# Designing a minibinder for the basic face of a DUF2218 protein

How does a small protein grip a surface crowded with positive charge? The site on this DUF2218 domain-containing protein from Pseudomonadales is rich in lysine and arginine, with histidine and phenylalanine rings among them. A binder must accommodate these groups while displacing the water that surrounds them.

Target sequence: MLKAIANVETASPSINMKKLLRHFSHKIEVQFDDHIGSASFPFGDAYLEAGESVLAIHVKADDEESMTRLQAVIADHLVRFASKETLTIQWESVTP

Starting binder, 88 residues: SNLDGLPPEERRRVLKIIFPRLRERIRELVLKMAEAKRKGDERAYKRAEQLWSDAVNLADDAAHELGEDREMDVFHNEQMRIYKRLTQ

This is the structural model for those sequences.
């Protein structure tokens, strides 16, 4: 089980989280409120926390291919949906 | 672009017109997406899905600027409940 974290600086953590999760809501199980969210992708799981100026994104996947795919899906969609911002997304692996 | 540069009060008035129109468009696209899914029409499904995603994204922005995030949450949840019912 691989784990990673990205702490994304953004002016709008909650709305960016919701845009991401709404996009996938017809295809996968998602849950969210203003502050936290989760998504169960076929290739891994995501848990999100919307703070004041940071969107914290935790991901887990069974192998490197799945982790790479999950990270790419999340980052590409967040960047695309944050139309009024330039987001920097840096993933840090979490070693057991 | 046609909203950028508008005075804030005028921008809000335009968004009040646009937000309901986006919700109607989303309703239409949910039905199209569900029909394409039921028929197994992959091309129609992918087209409707992309248009739906774009409309939802714009509606989110409009709702947020209007202070109507709660209304958007309720609307979206209802639309996904409808979609799932139509495609089960």
């Amino acid at each position: 089980m691989l784990k990673a974290i990205a702490n994304v600086e953004t002016a709008s953590p909650s709305i960016n989280m919701k845009k991401l999760l709404r996009h996938f809501s017809h295809k996968i199980e998602v849950q969210f409120d203003d502050h936290i969210g989760s998504a169960s992708f076929p290739f891994g799981d995501a848990y999100l926390e919307a703070g004041e100026s940071v969107l914290a994104i935790h991901v887990k996947a069974d192998d490197e291919e799945s982790m790479t795919r999950l990270q790419a899906v999340i980052a590409d969609h967040l960047v695309r949906f944050a139309s009024k911002e330039t987001l920097t997304i840096q993933w840090e692996s979490v070693t057991p | 672009s046609n909203l950028d540069g508008l005075p804030p009060e005028e921008r809000r008035r335009v968004l009040k017109i646009i937000f309901p129109r986006l919700r109607e468009r989303i309703r239409e696209l949910v039905l199209k997406m569900a029909e394409a899914k039921r028929k197994g029409d992959e091309r129609a499904y992918k087209r409707a899905e992309q248009l739906w995603s774009d409309a939802v994204n714009l509606a989110d922005d409009a709702a947020h600027e209007l202070g109507e995030d709660r209304e958007m949450d309720v609307f979206h949840n209802e639309q996904m409940r409808i979609y799932k019912r139509l495609t089960q």

Every structure here is computed, and every verdict on binding comes from a prediction rather than a measurement. The binder meets the site mainly through its second and third helices. Each trial alters the template, meaning the best design so far, and is judged against it. All mutations are in the binder.

## Helix 2 and the target's basic residues

In trial 1, carrying N57→S and E68→L, the binder is predicted to bind better than the template. On helix 2, N57 lies against target K19 and F81, whereas the smaller serine touches only F81. Loop position 68 has no lasting contact before or after, though nearby binder R70 gains a salt bridge to target D34 while approaching target K18. The trial cannot divide the credit, and both mutations enter the template.

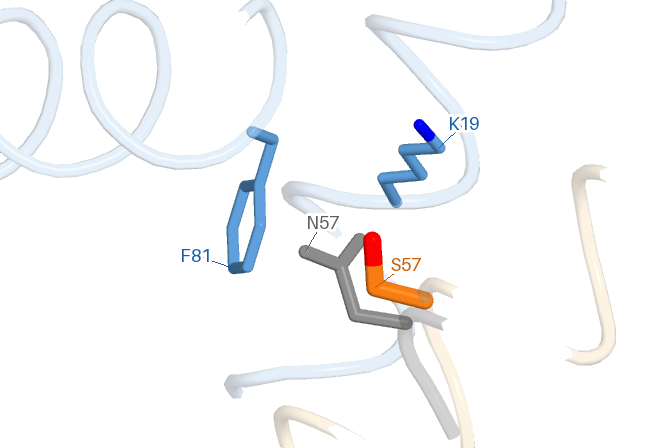
N57→S beside target K19 and F81, with the old side chain gray, the new one orange and target residues blue. Throughout, dashed lines are the polar contacts of just the one model drawn; a bond that most other predictions lack is treated as absent in the text.

Relative to the template, D4→Q with D61→E weakens the predicted association in trial 2. The glutamine, in a loop, only grazes target K84. On helix 2, E61 keeps the aspartate's salt bridge to target K19 and adds packing against it, so the contacts do not explain the decline.

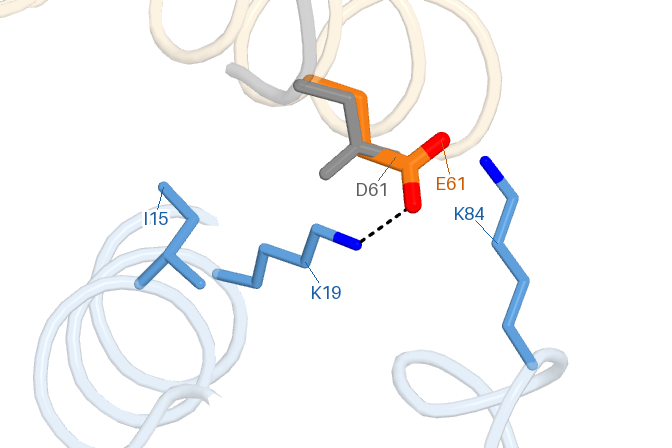
D61→E with target I15, K19 and K84.

In trial 3, D60→K appears strongly unfavorable to predicted binding. D60, on helix 2, rests against target K19 and R22 and forms a salt bridge with R22. With lysine, the complex cannot be modelled reliably, probably because attraction gives way to repulsion.

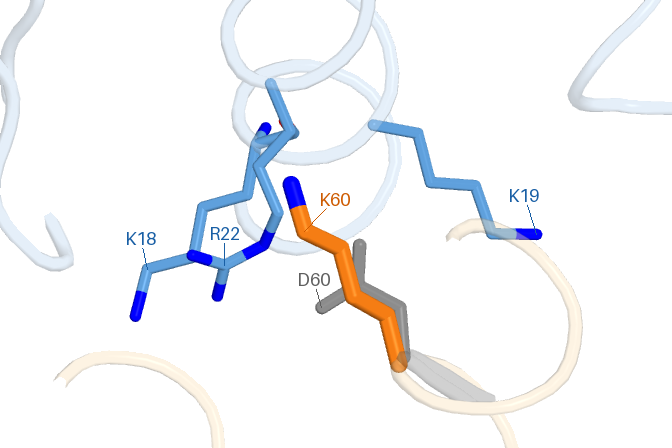
D60→K laid onto the template's pose, with target K18, K19 and R22.

The Q50→D variant of trial 4 is a better predicted binder than the template. Q50, on helix 2, makes no steady contact, while aspartate just reaches target R80. So light a touch suggests a gain through longer-range electrostatic attraction. The template keeps D50.

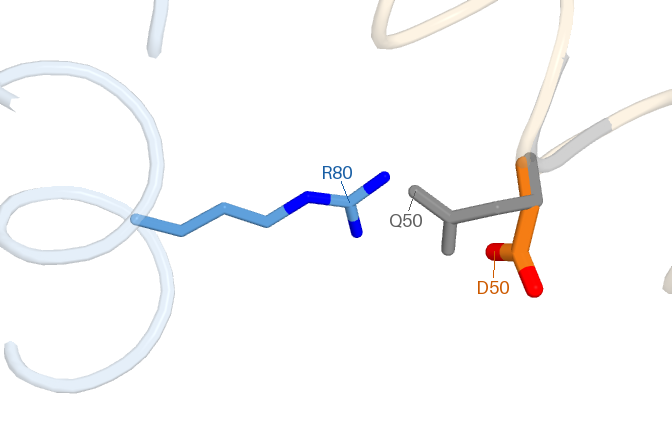
Q50→D near target R80.

With S53→E, D60→N and D61→E in trial 5, the binder is predicted to bind far worse. In the template, S53 hydrogen-bonds to target H23, and D60 and D61 pair with target R22 and K19. The variant has no dependable pose. Losing the charge at 60 is a plausible cause, as in trial 3, but the other mutations may contribute.

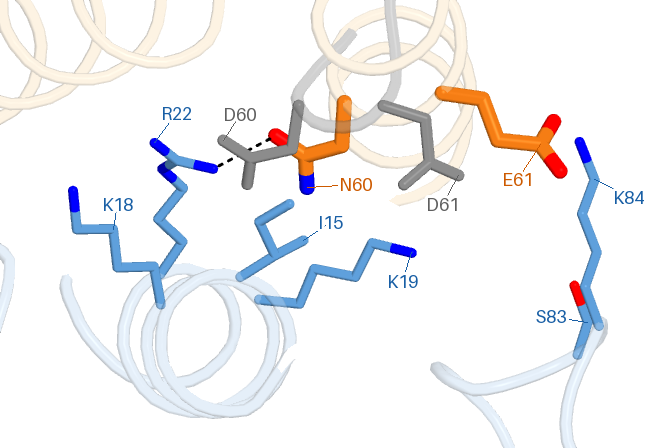
D60→N and D61→E with target residues including K19 and R22.

Trial 6 combines D54→L, D61→R and D73→N, which greatly weaken the modelled association. These aspartates form salt bridges to the target: D54 to R80, D61 to K19, and D73, on helix 3, to K18 and R22. No convincing complex emerges, likely because so much complementary charge is removed or reversed at once.

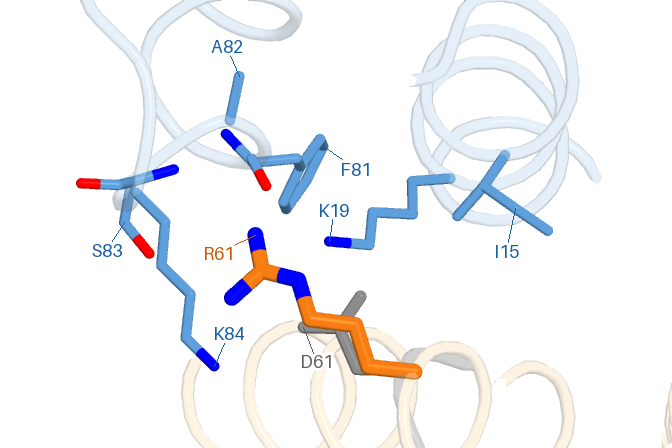
D61→R laid onto the template's pose, with target residues including K19, F81 and S83.

## Helix 2 along the target's rings

In trial 7, S57→N seems highly unfavorable to predicted binding. Either side chain rests on target F81, so the contacts leave the drop unexplained, though space may be tight. Because this reverses one mutation of trial 1 on its own, it shows that serine matters in the present template.

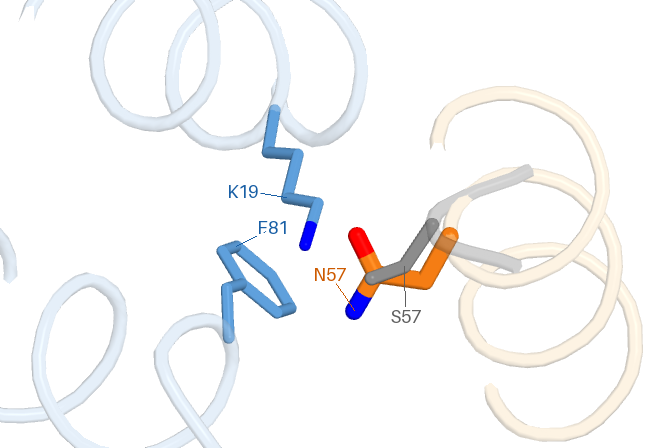
S57→N beside target K19 and F81.

Trial 8's variant, with S53→E, S57→F and R70→D, is a far worse predicted binder. The template's serines meet target H23 and F81, and its R70, on helix 3, pairs with target D34. The variant cannot be placed with confidence. Added negative charge is evidently no guarantee: larger side chains may crowd the rings, and D70 may repel target D34.

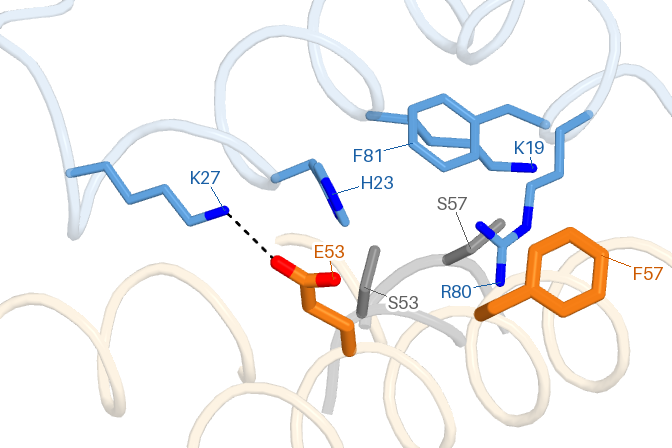
S53→E and S57→F with target residues including H23 and F81.

Carrying M33→R and S57→F in trial 9, the binder is expected to bind far worse. M33, on helix 1, brushes target H26, and S57 sits against target F81. The resulting pose is too uncertain to read. Phenylalanine may be too bulky, consistent with trial 7, although arginine also brings positive charge toward a basic surface.

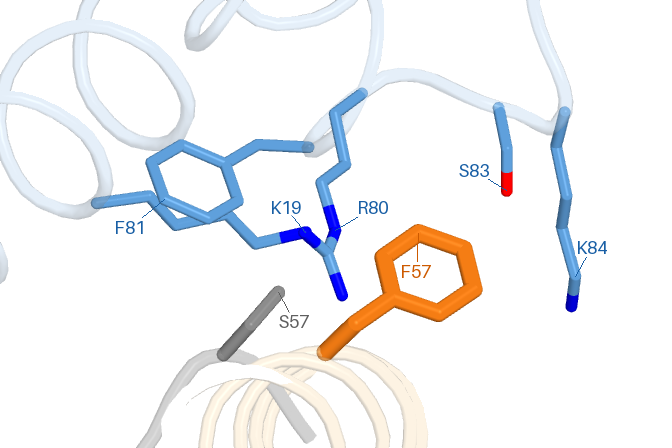
S57→F with target residues including K19, R80 and F81.

In trial 10, E49→M, W52→F and D60→R sharply weaken the predicted association. E49 packs against and hydrogen-bonds to target H26 and pairs with target K27, while W52 covers target H23 and H26. No trustworthy pose remains. Reversing the charge at 60 could suffice, given trial 3, so we learn little about 49 or 52 individually.

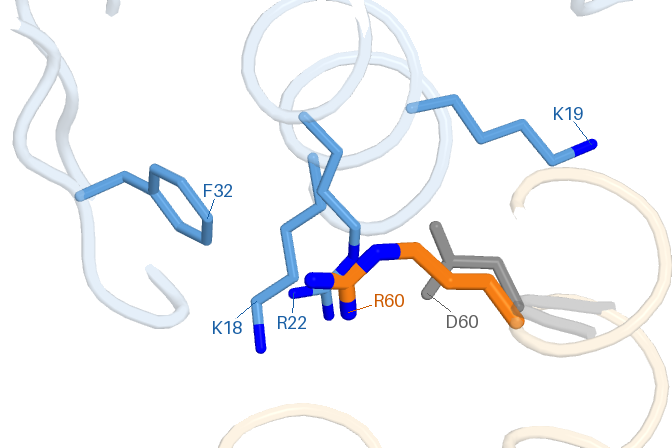
D60→R laid onto the template's pose, with target K18, K19, R22 and F32.

## Helix 3 and the pocket of contacts around target R22

Together, L58→Q, A62→V and H76→F appear favorable to predicted binding in trial 11. Positions 58 and 62, on helix 2, make no steady target contact before or after. On helix 3, H76 leans on target R22 and hydrogen-bonds to target S25, whereas phenylalanine packs against both. An aromatic ring suits arginine's flat, charged end and nonpolar stem, making F76 a likely but unproven contributor. All three mutations join the template.

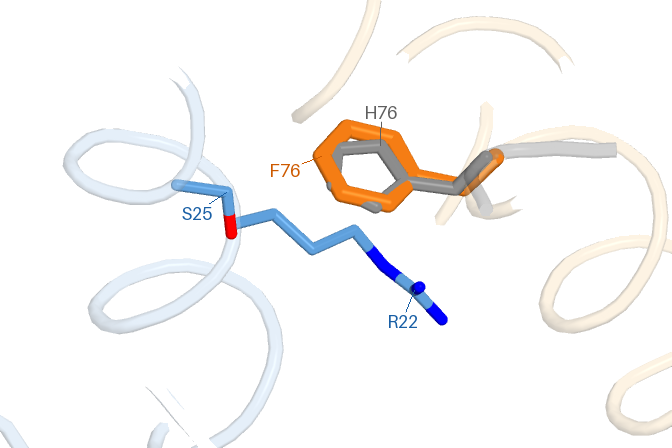
H76→F against target R22 and S25.

The D73→E variant of trial 12 is a far worse predicted binder. D73 forms salt bridges with target K18 and R22 despite lying near the acidic target D34. Glutamate only skims R22, and binder D61 loses a hydrogen bond to target S83. Since the charge is unchanged, the extra methylene probably misplaces the carboxylate.

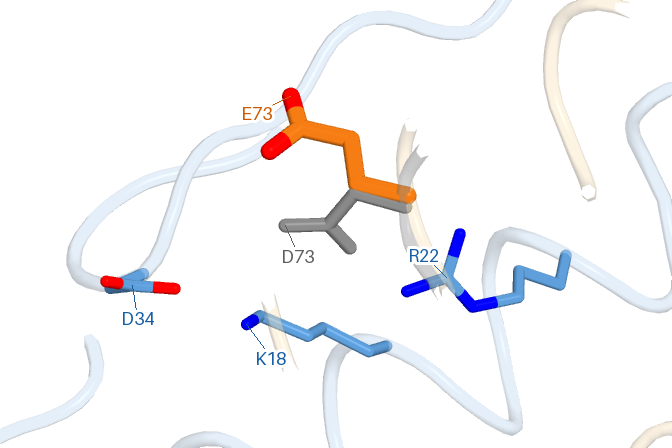
D73→E with target K18, R22 and D34.

With M80→F in trial 13, the binder is predicted to bind worse. Both side chains lie against target S25 and H26 from helix 3, but binder M72 loses its packing on target R22. The rigid ring may shift the helix where flexible methionine adapts.

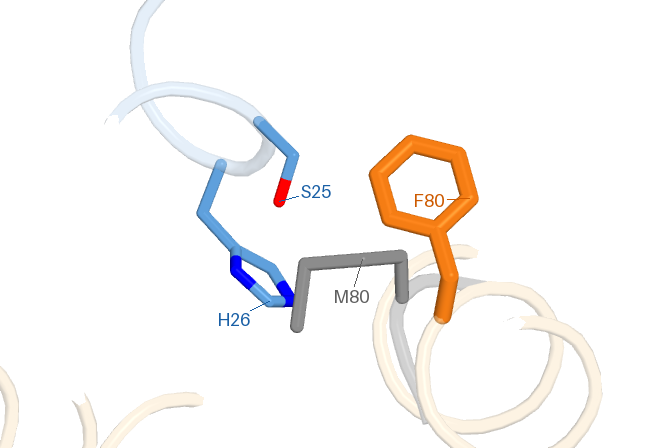
M80→F against target S25 and H26.

In trial 14, D69→S and F76→Q greatly weaken the computed association. Position 69, on helix 3, loses a faint contact with target I15, and Q76 keeps target R22 but leaves target S25. Elsewhere, binder D4, D61 and M72 part from target K84, S83 and R22, respectively. This fits a useful ring at 76, although an acid is removed too.

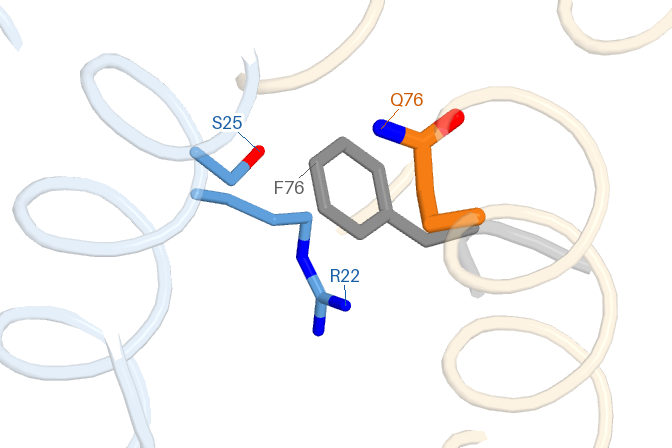
F76→Q with target R22 and S25.

## The central helix and its flanks

Trial 15's S53→F looks strongly unfavorable to predicted binding. Serine's hydrogen bond to target H23 gives way to packing on target H23 and F81, while binder S57 loses target F81 and binder D61 loses target S83. The ring seems to make its contacts at its neighbors' expense.

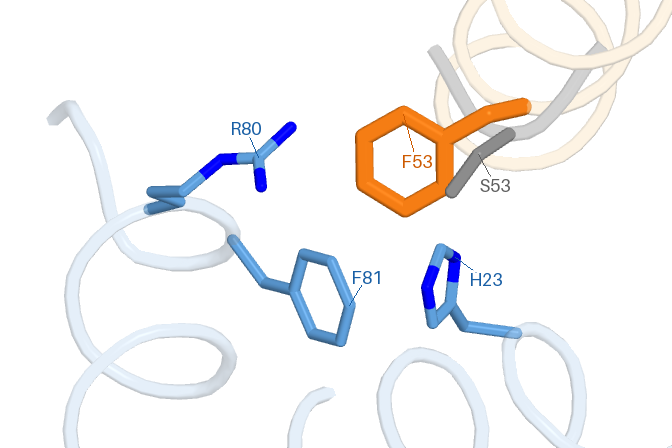
S53→F among target H23, R80 and F81.

The variant with V56→G and M72→F, in trial 16, is a far worse predicted binder. V56 on helix 2 and M72 on helix 3 both pack against target R22. F72 still does, but glycine does not and may also loosen its helix. Binder M33 loses target H26, and binder F76 and M80 lose target S25, suggesting a wider shift.

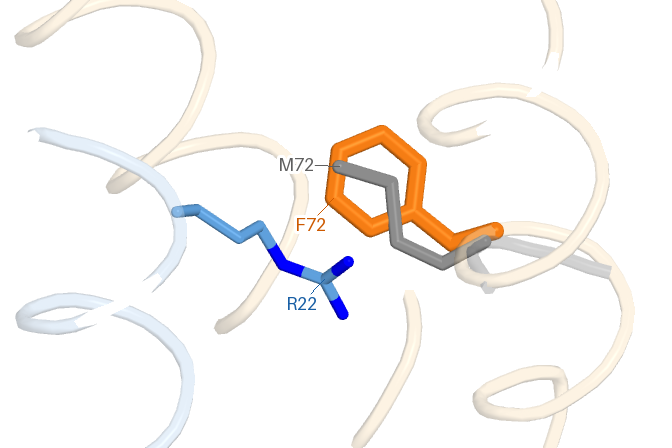
M72→F beside target R22.

Carrying R70→Y and K84→R on helix 3 in trial 17, the binder is expected to bind worse. Position 70 has no steady contact in this template or the variant, and either residue at binder position 84 merely brushes target S25. Binder D61 loses its hydrogen bond to target S83, but the local contacts offer no clear cause.

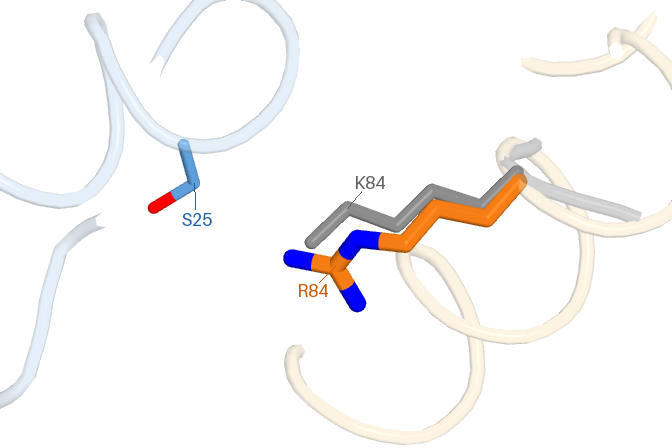
Binder K84→R near target S25.

## The interface as a whole

The best design is the template from trial 11, carrying Q50→D, N57→S, L58→Q, A62→V, E68→L and H76→F. Its interface is confidently modelled, and it is predicted to bind far better than the starting binder.

Final sequence: SNLDGLPPEERRRVLKIIFPRLRERIRELVLKMAEAKRKGDERAYKRAEDLWSDAVSQADDVAHELGLDREMDVFFNEQMRIYKRLTQ

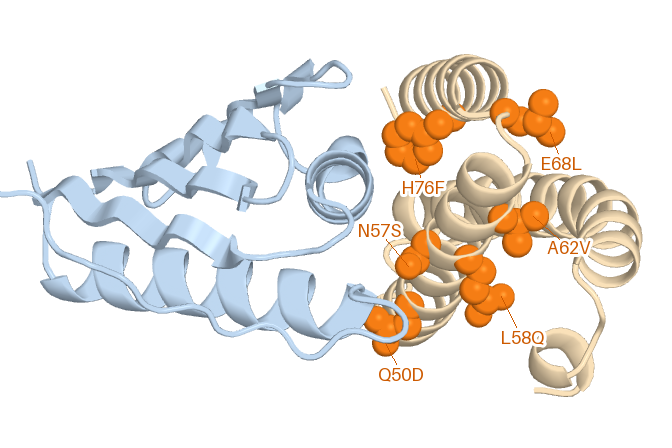
The final complex, with the target pale blue, the binder pale orange and side chains that differ from the start as orange spheres.

The predictions favor well-placed acids facing the target's basic residues. Binder D60 and D73 converge on target R22, with D73 also reaching target K18, and these have the clearest support. Binder E49, D54 and D61 pair with target K27, R80 and K19, though they were never changed alone, and aspartate at 50 helps near target R80.

Between the charges, the favored design packs V56, M72 and F76 around target R22, and M33, W52, M80 and Y83 against target H26. Methionine is preferred to phenylalanine at 80, and small serines at 53 and 57 suit target H23 and F81.

The predictions argue against positive charge at binder position 60, a longer acid at 73, larger side chains at 53 or 57, and stripping away several acids together. On this surface, the size and reach of a side chain appear to matter along with its charge.